A lone tryptophan, the only one in the target chain, lay at one side of the site considered here. It shared a stretch of β-sheet with several histidines, a valine and an aspartate, and the neighbouring loops added lysines, a leucine and another aspartate. The target was a lipoate–protein ligase from a Spirochaetota bacterium, possibly just one domain of it, and the binder was a miniprotein of 81 residues.

Target sequence: MSIHVVLKNPGEKLVHIDIDFEKSTISWIHISGDFFLYPEEAIGDIEQALLGLPVDPQLIEQNICTLIKNNDIEMVGISVSTIVQGIQEAFAQS

Starting binder sequence: MSLLEQIKEIAEEYAPEYAEAIVEAVKDYPGDNGVLNDAVMYEDENERDLYFEVESPSGERLYLDVEIDKDNKVSSSAYRR

The two are predicted to dock like this:
Amino acid sequence: MSIHVVLKNPGEKLVHIDIDFEKSTISWIHISGDFFLYPEEAIGDIEQALLGLPVDPQLIEQNICTLIKNNDIEMVGISVSTIVQGIQEAFAQS
Amino acid sequence: MSLLEQIKEIAEEYAPEYAEAIVEAVKDYPGDNGVLNDAVMYEDENERDLYFEVESPSGERLYLDVEIDKDNKVSSSAYRR
């Protein structure tokens, strides 16, 4: 069963992160909430980019930021730091 | 106690002025036989946010997110895991 964490950071929307780990790597992740990405499907691209990564905050941040830059992704109501925070919180529960 | 009755009770505890509006905002999402797994409130100077985690009899999870904004407007959204 996946781990669920909820984040509500100042100035952001409420964010749900559902995540599974295998051998300290991300095996499955789903990020939901009333935030907005342009293009709208970019959240799925972020989820896919995280699969197989070890739980290393700097590595996770770098992978997401690179994807954002390379694909001109805009994020509203959610941030890269919130995603990293949620992954770390979920891993601490595992 | 039914799922909506449990949600109403929690809404009355956390945000009694908005309990009817909260129930109205979420009433069409949960089935009568669902289970309330969690309920949490977040609040800052501009808004109050609640979420309810509900689970269907088949084990599927639904997140019911409710926002009460600075103008006291209640809105909701639902997310399947």

The structures, and whether each change favored or weakened binding, came from computation, and no experiment checked them.

In the starting model the binder met the target with four strands. From the first, Tyr42 lay against the target's Val6, Lys8 and Leu14. From the second, Glu47 and Asp49 paired with the target's Lys8, while Tyr51 covered His4, Val6 and His16. The third strand brought Arg61 to the target's Met1, Tyr63 to His4, His16 and Asp18, Asp65 to His16, and Glu67 to Lys13. On the fourth, Tyr79 hydrogen-bonded to the target backbone at Gly33 and Asp34, and Arg81 reached Ser2, Asp18 and Trp28.

Each design made one or two swaps in the template, meaning the best binder so far, and was judged against it. The starting binder was the first template.

The swap S77L, on the binder's fourth strand, was expected to hurt binding badly. Ser77 had only grazed the target's Asp34, and with leucine there the complex could not be modelled with confidence. A bulky, nonpolar side chain may have fitted poorly beside a carboxylate, though there were no reliable new contacts to show this. The template kept its serine.

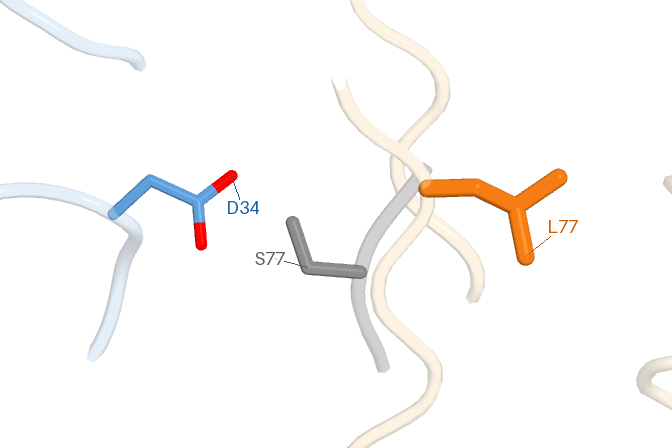
S77L is shown near the target's Asp34, with the old side chain in gray, the new one in orange and the target in blue. The close-ups each come from a single predicted structure, whose polar contacts are dashed; the text goes by what most predictions agree on, which may be fewer bonds.

Y42F and S75T, made together, were expected to help. On the binder's first strand, Phe42 rested on the same target residues as the tyrosine had: Val6, Lys8 and Leu14. Position 75, on the fourth strand, had no lasting contact with the target as either serine or threonine. Removing a hydroxyl might suit a largely nonpolar patch, and threonine generally favors strands, but the contacts did not explain the gain and neither swap was tested alone. Both were carried into the new template.

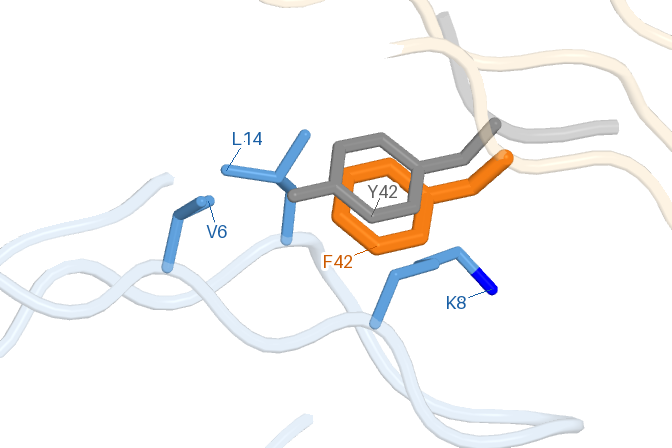
Y42F is shown with the target's Val6, Lys8 and Leu14.

Cutting that ring back to a methyl group, with F42A, was expected to hurt. Alanine still touched the target's Lys8 but no longer reached Val6 or Leu14. Other contacts shifted too. The binder's Asp44 gained a hydrogen bond to the backbone of Gly11 and its Glu47 a salt bridge to Lys13, while its Glu67 came near the like-charged Asp34. Hydrogen bonds from the binder's Arg61 to Ser2 and Arg81 to His30 disappeared, as did the contact of its Tyr79 with His16. The ring seemed to steady the whole interface as well as cover its own patch, and Phe42 stayed.

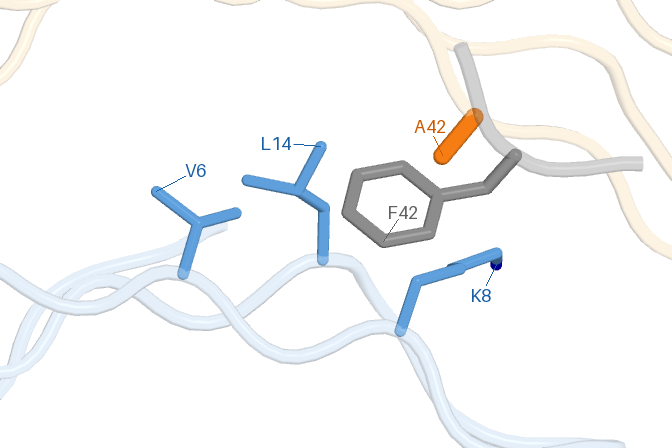
F42A is shown beside Val6, Lys8 and Leu14 of the target.

On the third strand, Y63F was expected to weaken binding. Tyr63 had lain against the target's His4, His16 and Asp18 and hydrogen-bonded to the aspartate. Phenylalanine kept the histidine contacts but lost Asp18 altogether, and a new hydrogen bond from the binder's Arg81 to the target's Ser32 did not make up the difference. This hydroxyl had a charged partner, which probably explained its value. The swap was dropped.

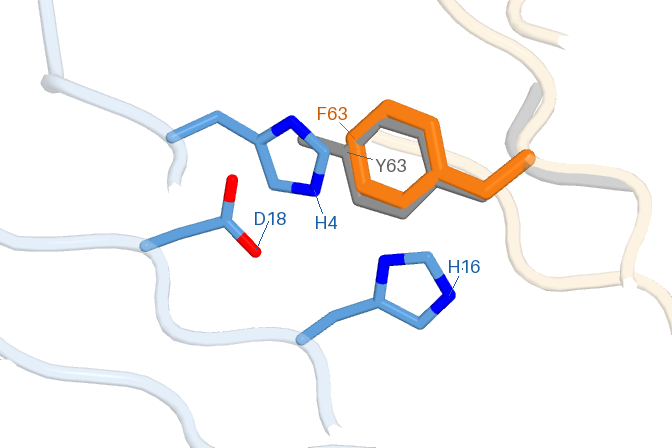
Y63F is shown with the target's His4, His16 and Asp18.

A large loss of binding was predicted for F42Q. Where the binder's phenylalanine had covered the target's Val6, Lys8 and Leu14, glutamine gave no trustworthy model of the complex. Glutamine has reasonable length, but its flexible chain and polar amide were presumably a poor substitute for a flat, hydrophobic ring. The template was unchanged.

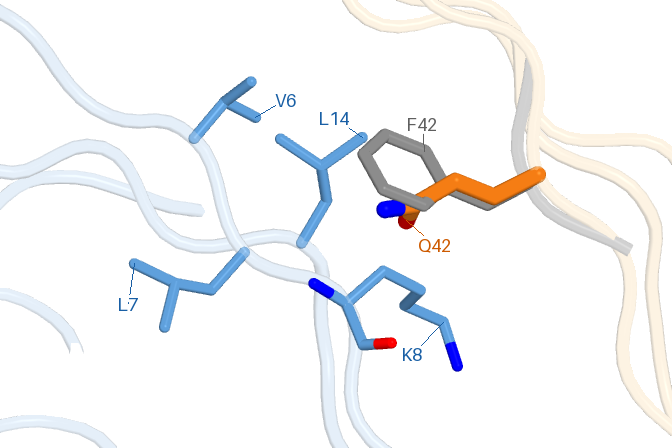
F42Q is laid onto the template's pose, with the target's Val6, Leu7, Lys8 and Leu14.

E53K reversed a charge on the second strand and was expected to help. Both the old glutamate and the new lysine merely brushed the target's His4, and the only contact gained was a hydrogen bond from the binder's Arg61 to the backbone of the target's Ser2. Since both chains were rich in acidic residues, the swap may have eased their electrostatic repulsion, but the direct contacts offered little explanation. Lys53 joined the template.

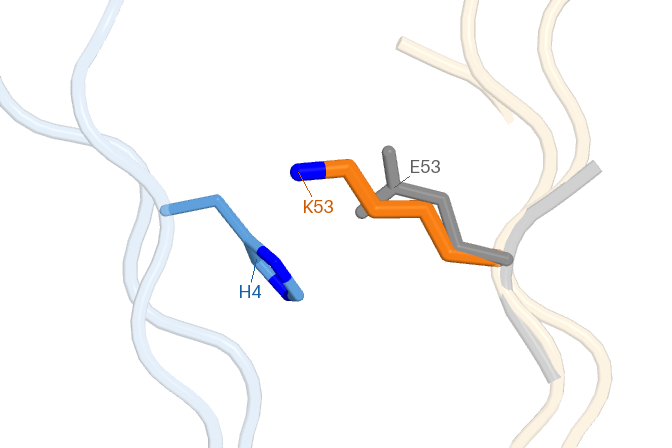
E53K is shown next to the target's His4.

The design with S76A was expected to bind about as well as the template. Neither serine nor alanine at this fourth-strand position made a consistent contact with the target, so there was apparently little for the hydroxyl to contribute at the interface. Ser76 was retained.

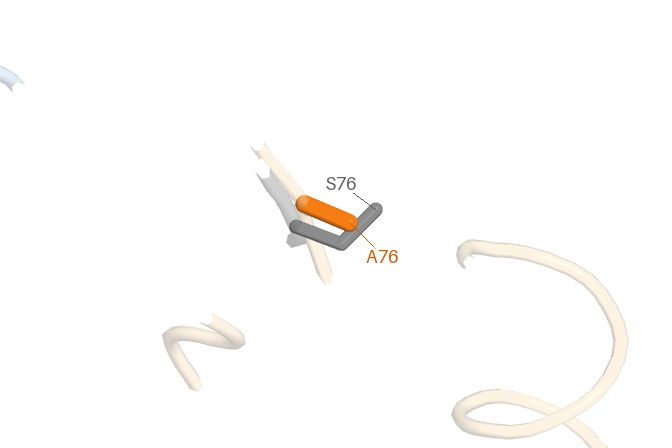
S76A is shown with no target residue near enough to be drawn.

F42A was then made in the template that carried Lys53, and this time it was expected to hurt severely. The contacts of the binder's Phe42 with the target's Val6, Lys8 and Leu14 gave way to a complex with no dependable arrangement. The direction agreed with the earlier alanine design, although the contacts could not say why the penalty was larger. Phenylalanine again remained.

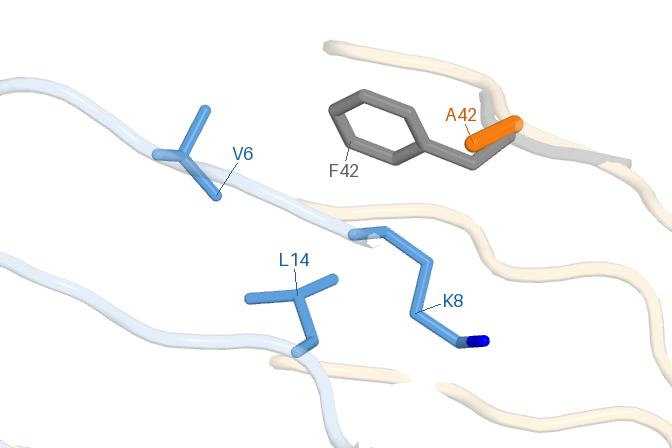
F42A is overlaid on the template's pose, with the target's Val6, Lys8 and Leu14.

Removing a second-strand charge with D49Q was expected to hurt. In this template Asp49 lay against the target's Lys8 without the salt bridge seen at the start. Glutamine kept that contact and also reached Leu14. Elsewhere the binder's Asp44 paired with Lys8 and its Lys53 hydrogen-bonded to His4, while its Arg81 settled on Trp28 but lost a salt bridge to Asp18 and a hydrogen bond to His30. The cost may have come from those losses or from having less negative charge near the lysine. Touching more of the target was not enough, and Asp49 stayed.

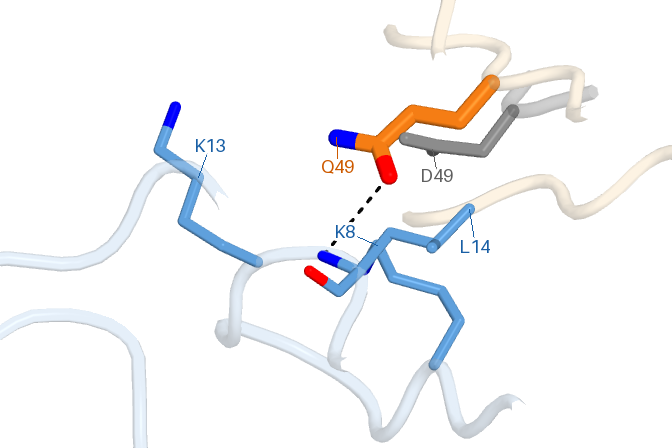
D49Q is shown with the target's Lys8, Lys13 and Leu14.

With F42T, the expected effect on binding was strongly harmful. No credible bound structure emerged once threonine replaced the ring that had spanned the target's Val6, Lys8 and Leu14. Threonine suits a strand, but it is short and partly polar. Taken with alanine and glutamine, it suggested that this binder position needed the broad surface that tyrosine and phenylalanine both offered. The swap was discarded.

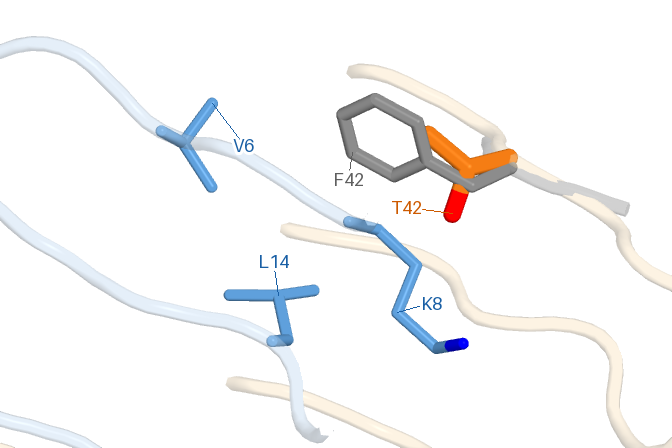
F42T is placed on the template's pose beside the target's Val6, Lys8 and Leu14.

One design combined E55M on the second strand with E67I on the third, and the pair was expected to hurt greatly. The binder's Glu55 had made only glancing contact with the target's Met1, whereas its Glu67 had formed a salt bridge with Lys13. The variant could not be placed on the target with confidence. Isoleucine cannot form that salt bridge, which was a plausible cause, but the effects of the two swaps could not be separated. Neither was kept.

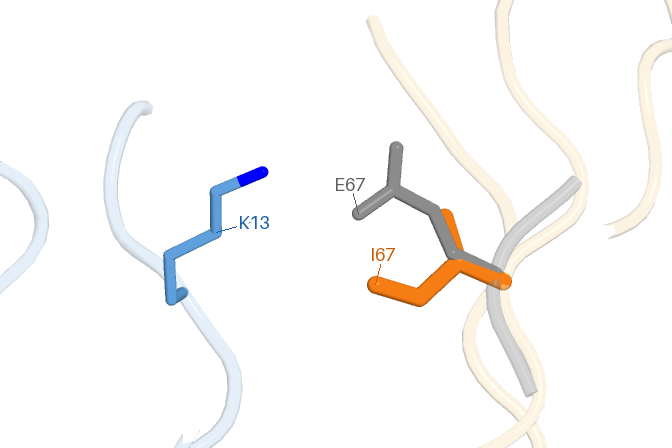
E67I is laid onto the template's pose near the target's Lys13.

R61Y, on the third strand, was expected to make little difference. Arg61 had touched the target's Met1, hydrogen-bonded to the side chain and backbone of Ser2, and formed a salt bridge with Asp18. Tyrosine held none of these steadily. The contacts alone would have suggested a loss, but polar interactions near a chain end may be worth little when water can replace them. With no clear gain, the template kept Arg61.

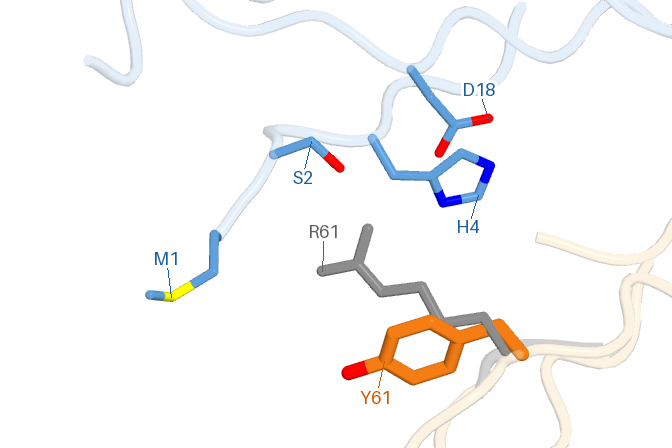
R61Y is shown with Met1, Ser2, His4 and Asp18 of the target.

Lengthening a first-strand side chain with V40R was expected to help. The binder's Val40 had made no regular contact with the target, whereas arginine reached the target's Val6, which Phe42 and Tyr51 of the binder also touched. Arginine has a hydrocarbon stem and a flat head that can lie against a nonpolar group, so its reach may have extended the cover over this patch. It formed no salt bridge with the target, although its charge could have helped at longer range. This design became the template.

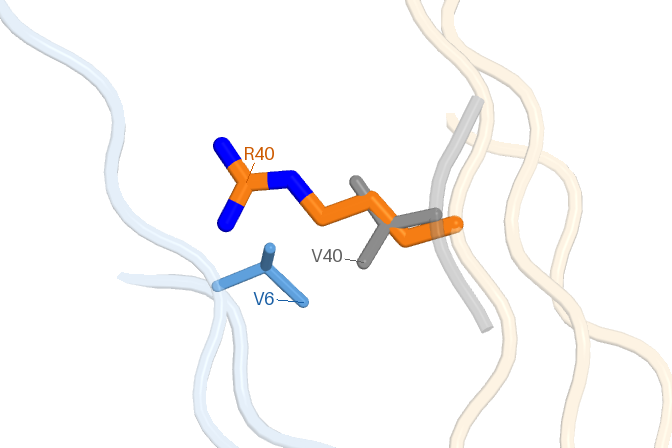
V40R is shown with the target's Val6.

The charge reversal E47K, on the second strand, was expected to do major harm. Glu47 had formed a salt bridge with the target's Lys8, and the lysine variant yielded no reliable complex. The likely reason was that an attraction had become a repulsion. A glutamate-to-lysine swap had been favorable at position 53, beside a histidine, but here the partner was itself a lysine. Glu47 was kept.

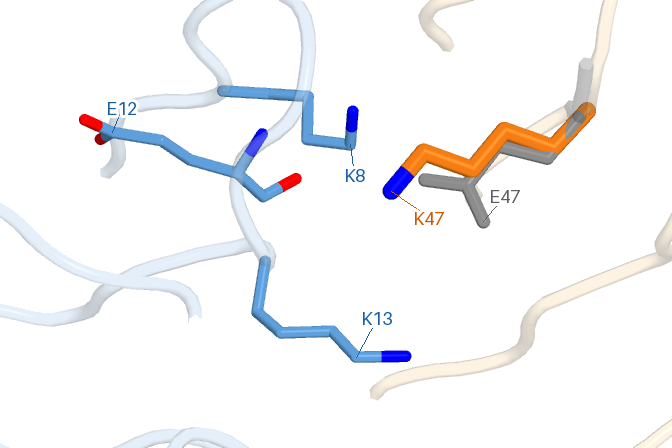
E47K is overlaid on the template's pose, with the target's Lys8, Glu12 and Lys13.

A neutral residue at the same position, E47M, was also expected to hurt, though less. Methionine lost the salt bridge and only skimmed the target's Lys8. The order at this binder position was thus negative, then neutral, then positive, as would be expected if charge pairing with Lys8 mattered. The template again kept its glutamate.

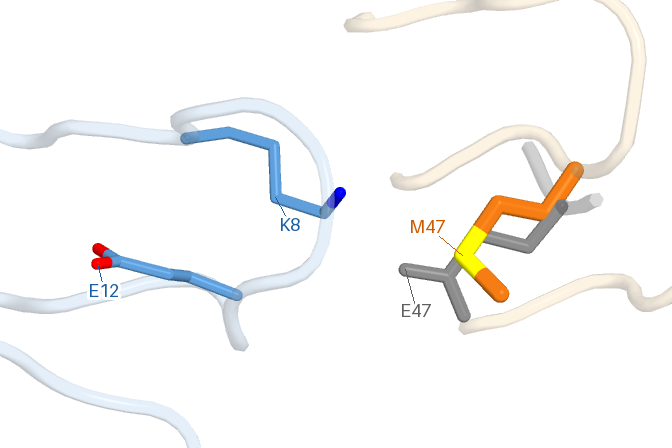
E47M is shown near the target's Lys8 and Glu12.

Together, R40K on the first strand and Y51H on the second were expected to weaken binding. Lys40 scarcely reached the target's Val6, on which arginine had rested. His51 kept Val6 but lost the contacts that tyrosine had made with the target's His4 and His16. The binder's Asp65 also stopped lying against His16, while its Glu47 drew against Lys8. Both swaps reduced the cover over the target's sheet, so either or both could have been responsible. Neither was carried forward.

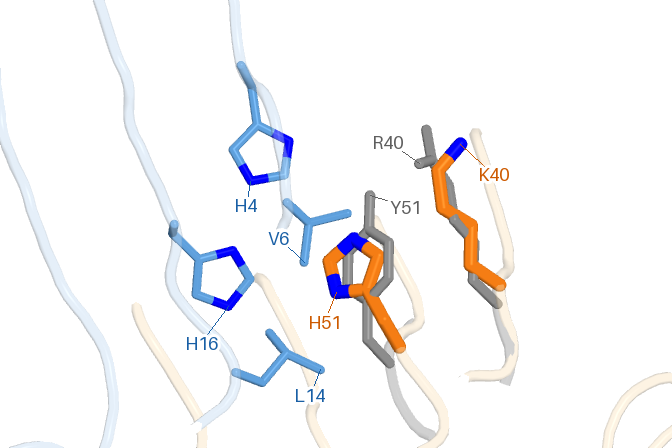
Y51H and R40K are shown with the target's His4, Val6, Leu14 and His16.

For D65F on the third strand with R81L on the fourth, the prediction was a steep loss of binding. The binder's Asp65 had touched and hydrogen-bonded to the target's His16. Its Arg81 had lain across Asp18, Trp28 and His30, with a hydrogen bond to His30. With both replaced, no convincing complex was found. Neither new side chain could supply those hydrogen bonds, which may have mattered, but the blame could not be assigned to one swap. The template stood.

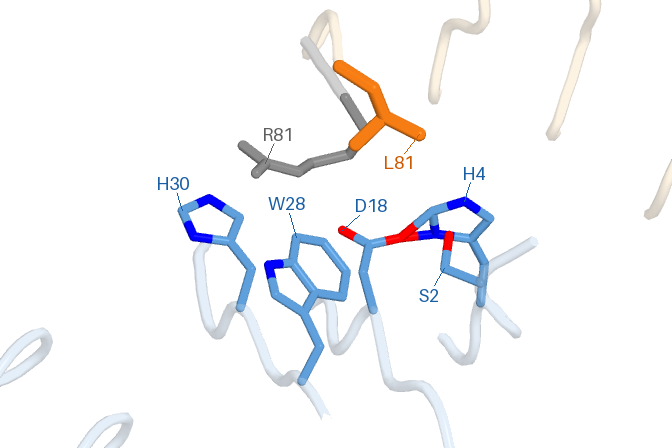
R81L is shown with the target's Ser2, His4, Asp18, Trp28 and His30.

The best design overall was therefore the template carrying V40R, Y42F, E53K and S75T. It was predicted to bind far better than the starting binder, and its interface was modelled with confidence. In that model the binder's Lys53 lay against the target's His4 and hydrogen-bonded to it, a closer contact than when the swap was first made.

Final binder sequence: MSLLEQIKEIAEEYAPEYAEAIVEAVKDYPGDNGVLNDARMFEDENERDLYFKVESPSGERLYLDVEIDKDNKVTSSAYRR

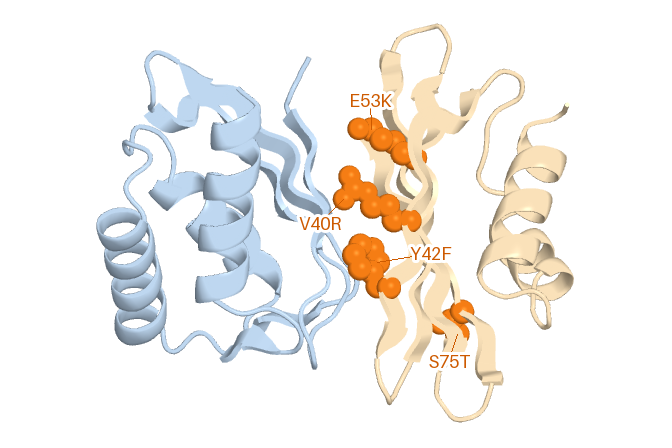
The whole final complex is shown with the target in pale blue, the binder in pale orange and the side chains that differ from the start as orange spheres.

For this target, the predictions favored an aromatic ring at binder position 42 over the target's Val6, Lys8 and Leu14, with a long arginine at 40 also reaching Val6. They favored acidic residues at 47 and 49 beside the target's Lys8, lysine over glutamate at 53 near His4, and a tyrosine at 63 whose hydroxyl could meet Asp18. The binder's Tyr51, Asp65, Glu67 and Arg81 also looked worth keeping, although each was changed only as part of a pair. Its Tyr79 held the target backbone at Gly33 and Asp34 in the final model but was never varied, while positions 61 and 76 tolerated the swaps tried. The predictions argued against a small or non-aromatic polar residue at 42, a positive charge facing Lys8, a bulky leucine at 77, and nonpolar replacements for the charged and hydrogen-bonding groups that met the target's lysines, His16 and His30.